A minibinder for a Myxococcales STAS/SEC14 domain-containing protein

The starting design is a three-helix minibinder of 63 residues, set against a STAS/SEC14 domain-containing protein from a Myxococcales bacterium. All structures and outcomes here are model predictions, not experimental findings.

Target sequence: MLSCPCMARILTDERHWPLVLVVWPEHPVTDEDLEDFFQVSERQLNRGRHVVLHLADGASGLGARHRRAMAAHIKRFQSDLERNVLAGAVVLRNPVLRGMIIATNWLAPPPSPQRIFAHRDAAEAWLMQVLREAGEVYAAAPAPA

Starting design: EDEEDKIVDAMIAEFNKKFPNINISFFATLSLSRVVEKGKPDKDEVLEVFKAILKAAEKDDDE

Structure prediction before any mutation:
Amino acid sequence: MLSCPCMARILTDERHWPLVLVVWPEHPVTDEDLEDFFQVSERQLNRGRHVVLHLADGASGLGARHRRAMAAHIKRFQSDLERNVLAGAVVLRNPVLRGMIIATNWLAPPPSPQRIFAHRDAAEAWLMQVLREAGEVYAAAPAPA
Amino acid sequence: EDEEDKIVDAMIAEFNKKFPNINISFFATLSLSRVVEKGKPDKDEVLEVFKAILKAAEKDDDE
């Protein structure tokens, strides 16, 4: 039963750690929603290395204030994000949005590996591959930075 | 800063004009902000490139 109707926030599901699922709501993001997301993100960074699957079909665009808040959060935690978020997959069914994001990512690449997918299954498969490769790197011996 | 926000808002407006039935996503608006922050201060060049991206995206609309 998908319960929370108009009270749904940015849903974060860690039950399948180290795969983190984030479901973006169909209504505009509020200040409270974004602050909650930042707090959850900080806990995940402290928990360990992981990958993130974003279900973004519902996600509304950000106004300037929220874009600035997100940029400040990313800048503040940049080292932790680069170290502990191994990859992000974004699921968007609309091909126009996927094409646009792919092209803008060529102009300004994201700070960590990001891929855009039409379907959740393909996104999950890629993220699981990233996790397997990261485990092989750690089993071989960590290199100093 | 304030000028960068205006450029991103103009890009969003161009998207909404071309695709009025598509809700621009959270991730798309973040990627636009990244383009404006990385791009040189020449906002007219950034907007021209973006309009070309939107034109290409319309043609590649896969069904």

The binder's second helix lies at the center of the interface, with Phe26 and Phe27 against target Trp24 and nearby hydrophobic residues. Its third helix meets the target helix bearing Met100, Ala103 and Leu107. On its first helix, Asp5 and Asp9 form salt bridges with target Arg68 and Arg67, respectively.

1. Valine 49 to methionine with phenylalanine 50 to glutamate ranks worse than the start, which remains the working design. In the binder's third helix, Met49 keeps valine's contact with target Leu107 and adds Ala103, but Glu50 loses phenylalanine's packing on target Met100. A carboxylate is probably a poor substitute for a ring on this nonpolar surface.

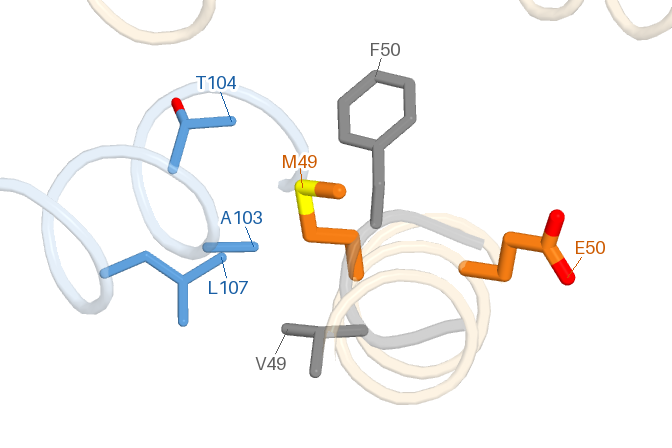
Valine 49 to methionine and phenylalanine 50 to glutamate near target Ala103, Thr104 and Leu107, with the old binder laid onto the new pose (old side chains gray, new orange, target blue). Throughout, dashed lines are the polar contacts of just the one model drawn; the text follows the consensus of the predictions, so the two can differ.

2. With aspartate 9 to lysine and phenylalanine 50 to threonine, predicted affinity is lower. Binder Lys9 cannot form the salt bridge to target Arg67, although binder Glu4 and Asp5 take it up. The small Thr50 makes no steady contact with target Met100, again suggesting that the ring is useful.

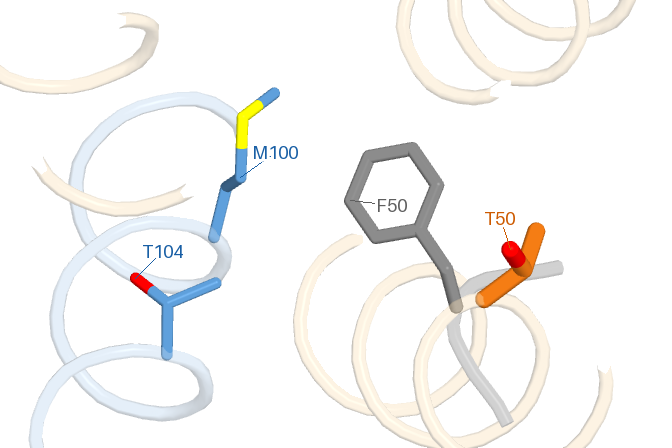
Phenylalanine 50 to threonine, with target Met100 and Thr104.

3. Serine 31 to threonine plus aspartate 62 to glutamate gives a design that ranks worse. Binder residue 31 hydrogen-bonds to target Thr104 in both forms, and neither acid at binder position 62 holds a steady contact. The contacts do not explain the decline.

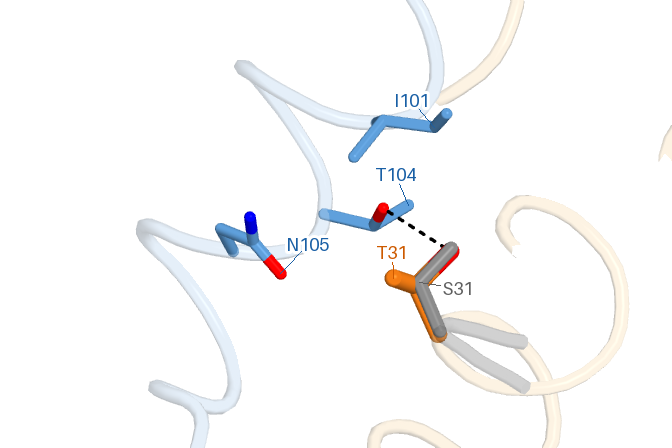
Serine 31 to threonine beside target Ile101, Thr104 and Asn105.

4. This round combines valine 8 to asparagine with leucine 30 to glutamine, and it ranks far worse. No reliable pose emerges, so only the old contacts can guide us. Binder Val8 rests on target Arg67, and Leu30 on target Leu62 and Met70. Polar amides may suit such packing roles poorly.

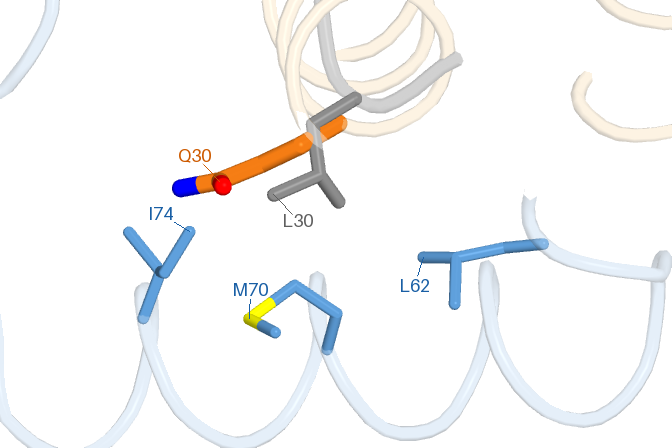
Leucine 30 to glutamine among target Leu62, Met70 and Ile74.

5. Predicted affinity is far lower for isoleucine 12 to valine with valine 49 to tryptophan, and the binder's placement becomes uncertain. Binder Ile12 only grazes target Leu62 and Arg67, while Val49 packs against target Leu107. Tryptophan may be too bulky there, though shortening residue 12 could also contribute.

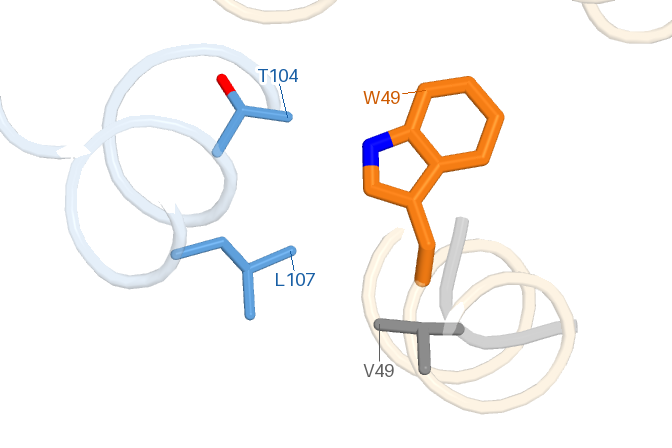
Valine 49 to tryptophan near target Thr104 and Leu107, overlaid on the earlier pose.

6. Alanine 28 to glycine with valine 35 to leucine ranks better and becomes the working design. Both lie in the binder's second helix. Ala28 presses on target Ile101, whereas Gly28 only brushes it. Leu35 keeps target Leu107 but gives up valine's contacts with Thr104 and Ala108. Binder Asn23 also gains hydrogen bonds to the backbone of target Gly58 and Ala59. Removing a methyl group may let the binder settle closer to that loop, but neither replacement is tested alone.

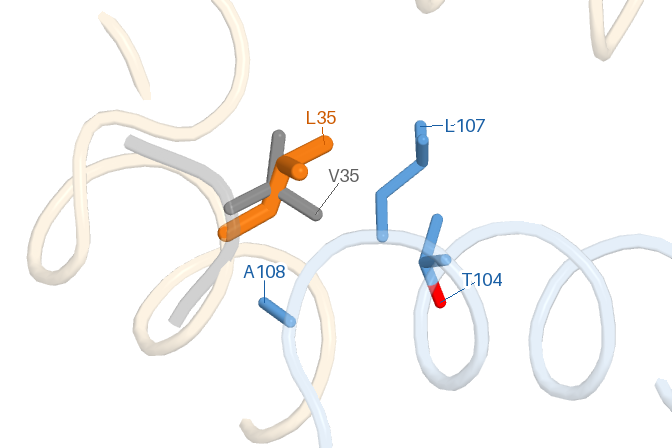
Valine 35 to leucine, with target Thr104, Leu107 and Ala108.

7. Asparagine 23 to isoleucine together with glycine 28 to tryptophan ranks far worse, leaving no dependable pose. Isoleucine lacks the side-chain amide that binder Asn23 can offer the target backbone at Gly58 and Ala59. Tryptophan probably also crowds the space between binder residue 28 and target Leu97, Met100 and Ile101.

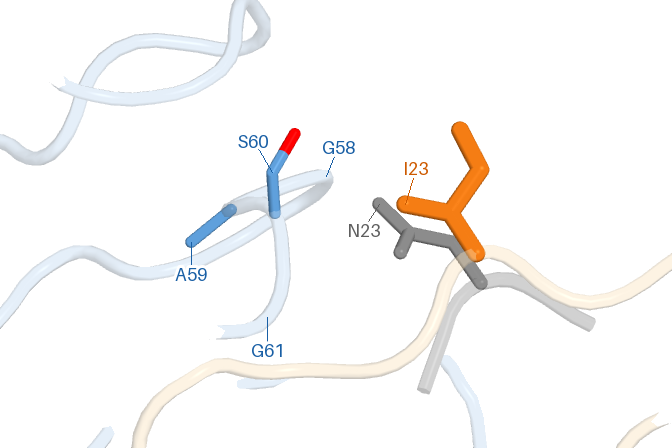
Asparagine 23 to isoleucine beside target Gly58, Ala59, Ser60 and Gly61.

8. For isoleucine 24 to alanine and serine 25 to alanine, predicted affinity is far lower and the pose is unresolved. In the loop before the binder's second helix, Ile24 packs on target Met100, and Ser25 lightly touches several target residues, including Ala59 and Leu97. The alanines remove hydrophobic bulk and a hydroxyl, either of which might help anchor the loop.

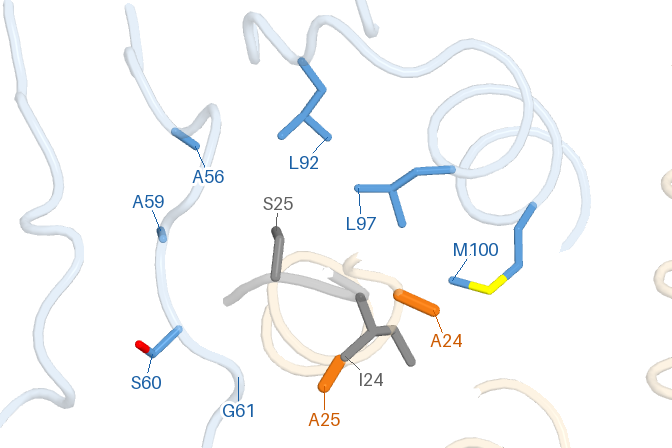
Isoleucine 24 to alanine and serine 25 to alanine near target Ala59, Leu97 and Met100, overlaid on the earlier pose.

9. The variant carrying threonine 29 to glutamate and leucine 30 to glutamate ranks far worse and cannot be placed reliably. Binder Thr29 lies on target Gly61 and hydrogen-bonds to the Leu62 backbone, while binder Leu30 packs on target Met70. Burying two charges here is likely costly, in line with the polar replacement at position 30 in round 4.

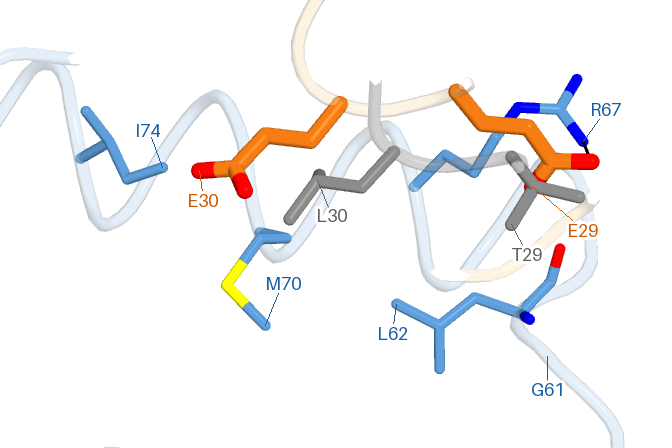
Threonine 29 to glutamate and leucine 30 to glutamate near target Gly61, Leu62 and Met70.

10. Predicted affinity is higher with aspartate 2 to threonine and alanine 57 to leucine, so both enter the working design. Binder Thr2 gives up a salt bridge to target Arg68. In the third helix, Ala57 reaches only target Val96, whereas Leu57 also covers Gly99 and Met100, as binder Ile53 leaves Met100. Leucine filling the space over a target glycine is a plausible source of the gain, though it is not isolated.

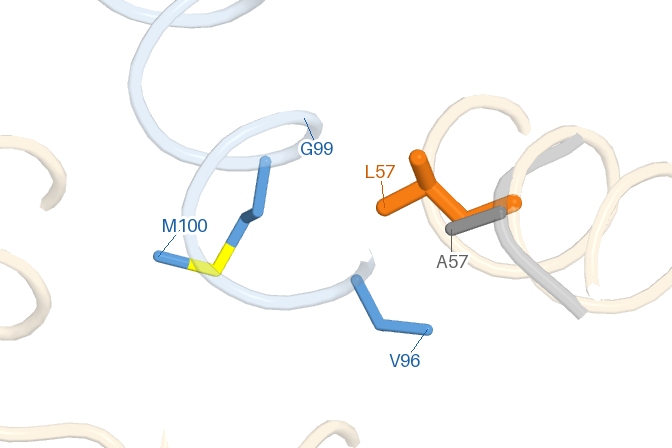
Alanine 57 to leucine against target Val96, Gly99 and Met100.

11. Serine 25 to tyrosine, paired with valine 49 to leucine, ranks far worse. Binder Tyr25 turns light contacts into packing on target Asp57, Gly58, Ala59, Leu92 and Leu97, with a hydrogen bond to the Gly58 backbone. Binder Leu49 sits more firmly on target Leu107. Yet binder Asn23 loses its hydrogen bonds to the target loop, suggesting that the added bulk displaces a better arrangement.

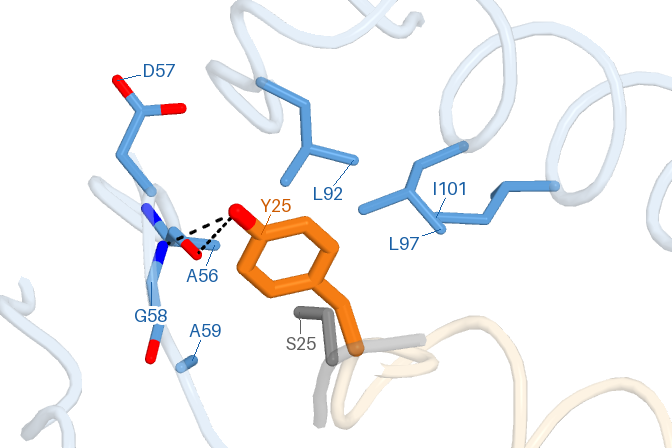
Serine 25 to tyrosine among target Asp57, Gly58, Ala59, Leu92 and Leu97.

12. Asparagine 23 to lysine with threonine 29 to histidine leaves predicted affinity about the same, and the working design stays. Binder Lys23 keeps the hydrogen bond to target Gly58, loses the one to Ala59 and packs on Ser60. Binder His29 reproduces threonine's contacts with target Gly61 and Leu62. Both positions seem to accept other side chains that preserve bonding to the target backbone.

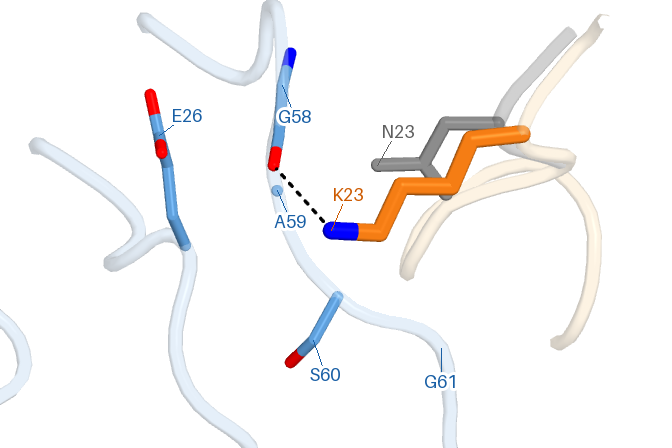
Asparagine 23 to lysine beside target Gly58, Ala59 and Ser60.

13. The ranking is essentially unchanged by serine 33 to threonine and alanine 56 to lysine, and neither is kept. Binder Thr33 touches target Arg67 more lightly than serine does, and binder position 56 has no steady contact in either form. These sites appear tolerant of such changes.

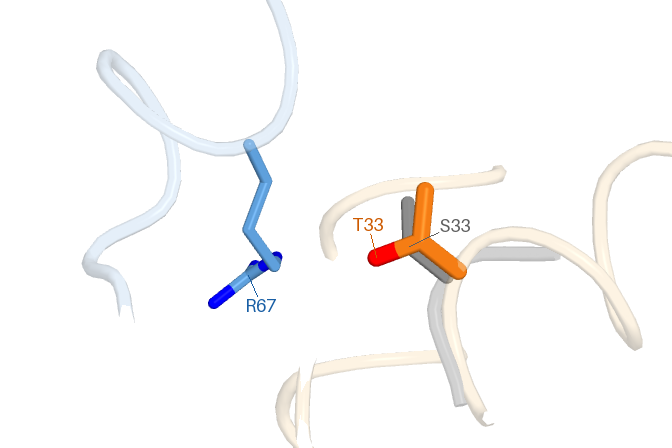
Serine 33 to threonine next to target Arg67.

14. With phenylalanine 27 to tyrosine and arginine 34 to tyrosine, the design ranks far worse. Binder Tyr27 gains a hydrogen bond to target His54 and packing on Ile101, but leaves Trp24. Binder Tyr34 trades arginine's hydrogen bonds to target Asn105 and Ala108 for one to the Pro109 backbone. The bond from binder Ser31 to target Thr104 also disappears, so the new contacts apparently fail to repay the losses.

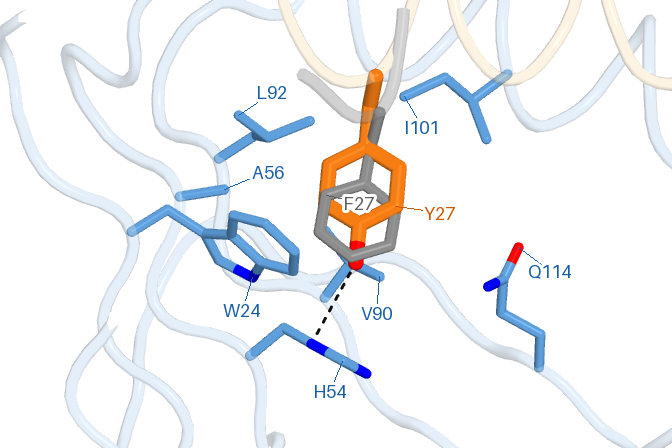
Phenylalanine 27 to tyrosine among target Trp24, His54, Ala56, Val90 and Ile101.

15. Serine 25 to glutamine plus glycine 28 to leucine makes predicted affinity far lower. Light contacts become packing: binder Gln25 on target Ala59, Leu92 and Leu97, and binder Leu28 on target Met100 and Ile101. However, binder Asn23 loses its bonds to the target loop, and Ser31 switches from target Thr104 to Asn105. As in round 11, larger side chains seem to wedge the binder out of position.

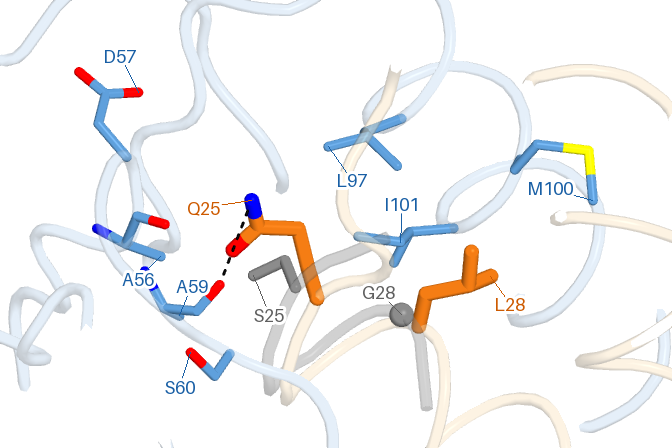
Serine 25 to glutamine and glycine 28 to leucine near target Ala59, Leu97, Met100 and Ile101.

16. Phenylalanine 15 to lysine with leucine 57 to valine ranks far worse, with no trustworthy pose. Binder Phe15 and Leu57 both pack on target Met100, and Leu57 also covers Val96 and Gly99. Introducing a charge and shortening the leucine probably erodes this hydrophobic cluster from both sides.

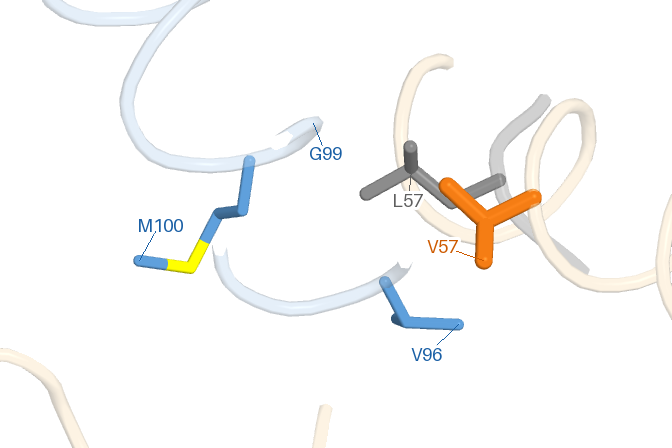
Leucine 57 to valine near target Val96, Gly99 and Met100, overlaid on the earlier pose.

17. Leucine 35 to phenylalanine and lysine 38 to tryptophan yield far lower predicted affinity and an uncertain pose. In the working design, binder Leu35 fits against target Thr104 and Leu107, while Lys38 skims target Ala108 and Pro109. There may be no room for one or both rings.

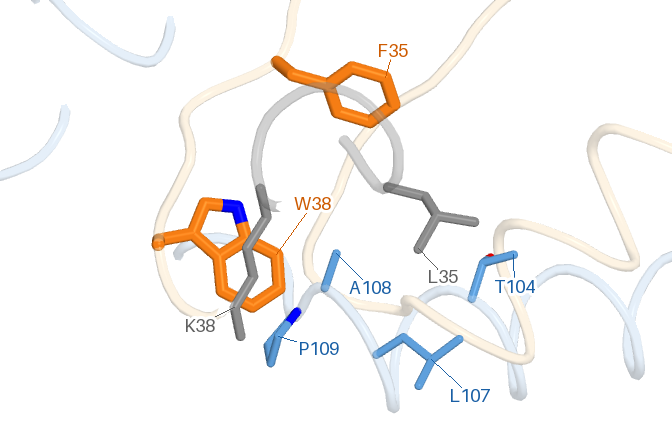
Leucine 35 to phenylalanine and lysine 38 to tryptophan near target Thr104, Leu107, Ala108 and Pro109, overlaid on the earlier pose.

The best design overall comes from round 10 and carries Thr2, Gly28, Leu35 and Leu57. It ranks far better than the start, and its interface is predicted with confidence.

Final design: ETEEDKIVDAMIAEFNKKFPNINISFFGTLSLSRLVEKGKPDKDEVLEVFKAILKALEKDDDE

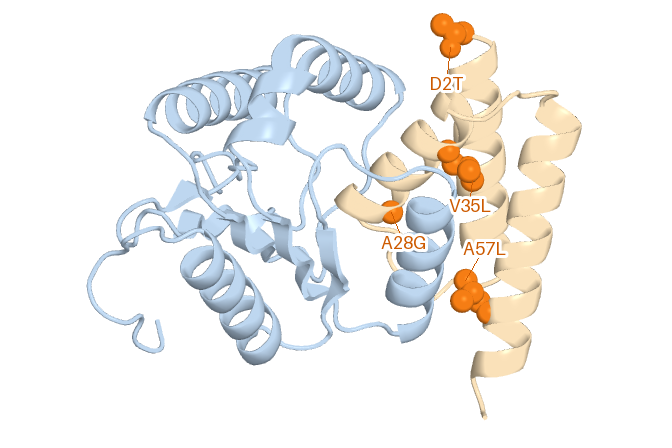
The final complex, with the target pale blue, the binder pale orange and side chains that differ from the start as orange spheres.

Because replacements come in pairs, lessons about single positions remain inferences. The predictions favor hydrophobic cover around target Val96 and Met100, supplied by binder Phe15, Ile24, Phe50 and Leu57. They also favor binder Phe26 and Phe27 against target Trp24, Leu30 on target Met70, and Leu35 on target Leu107. The favored polar contacts run from binder residues 23 and 29 to the backbone of the target loop spanning Gly58 to Leu62, from Ser31 to target Thr104, from Arg34 to target Asn105 and Ala108, and from binder acids to target Arg67 and Arg68.

The predictions argue against charged or polar replacements at the hydrophobic positions, extra bulk at binder position 49, and large rings at 35 and 38. They favor keeping binder Ser25 and Gly28 small, since extra packing there comes with lost hydrogen bonds nearby.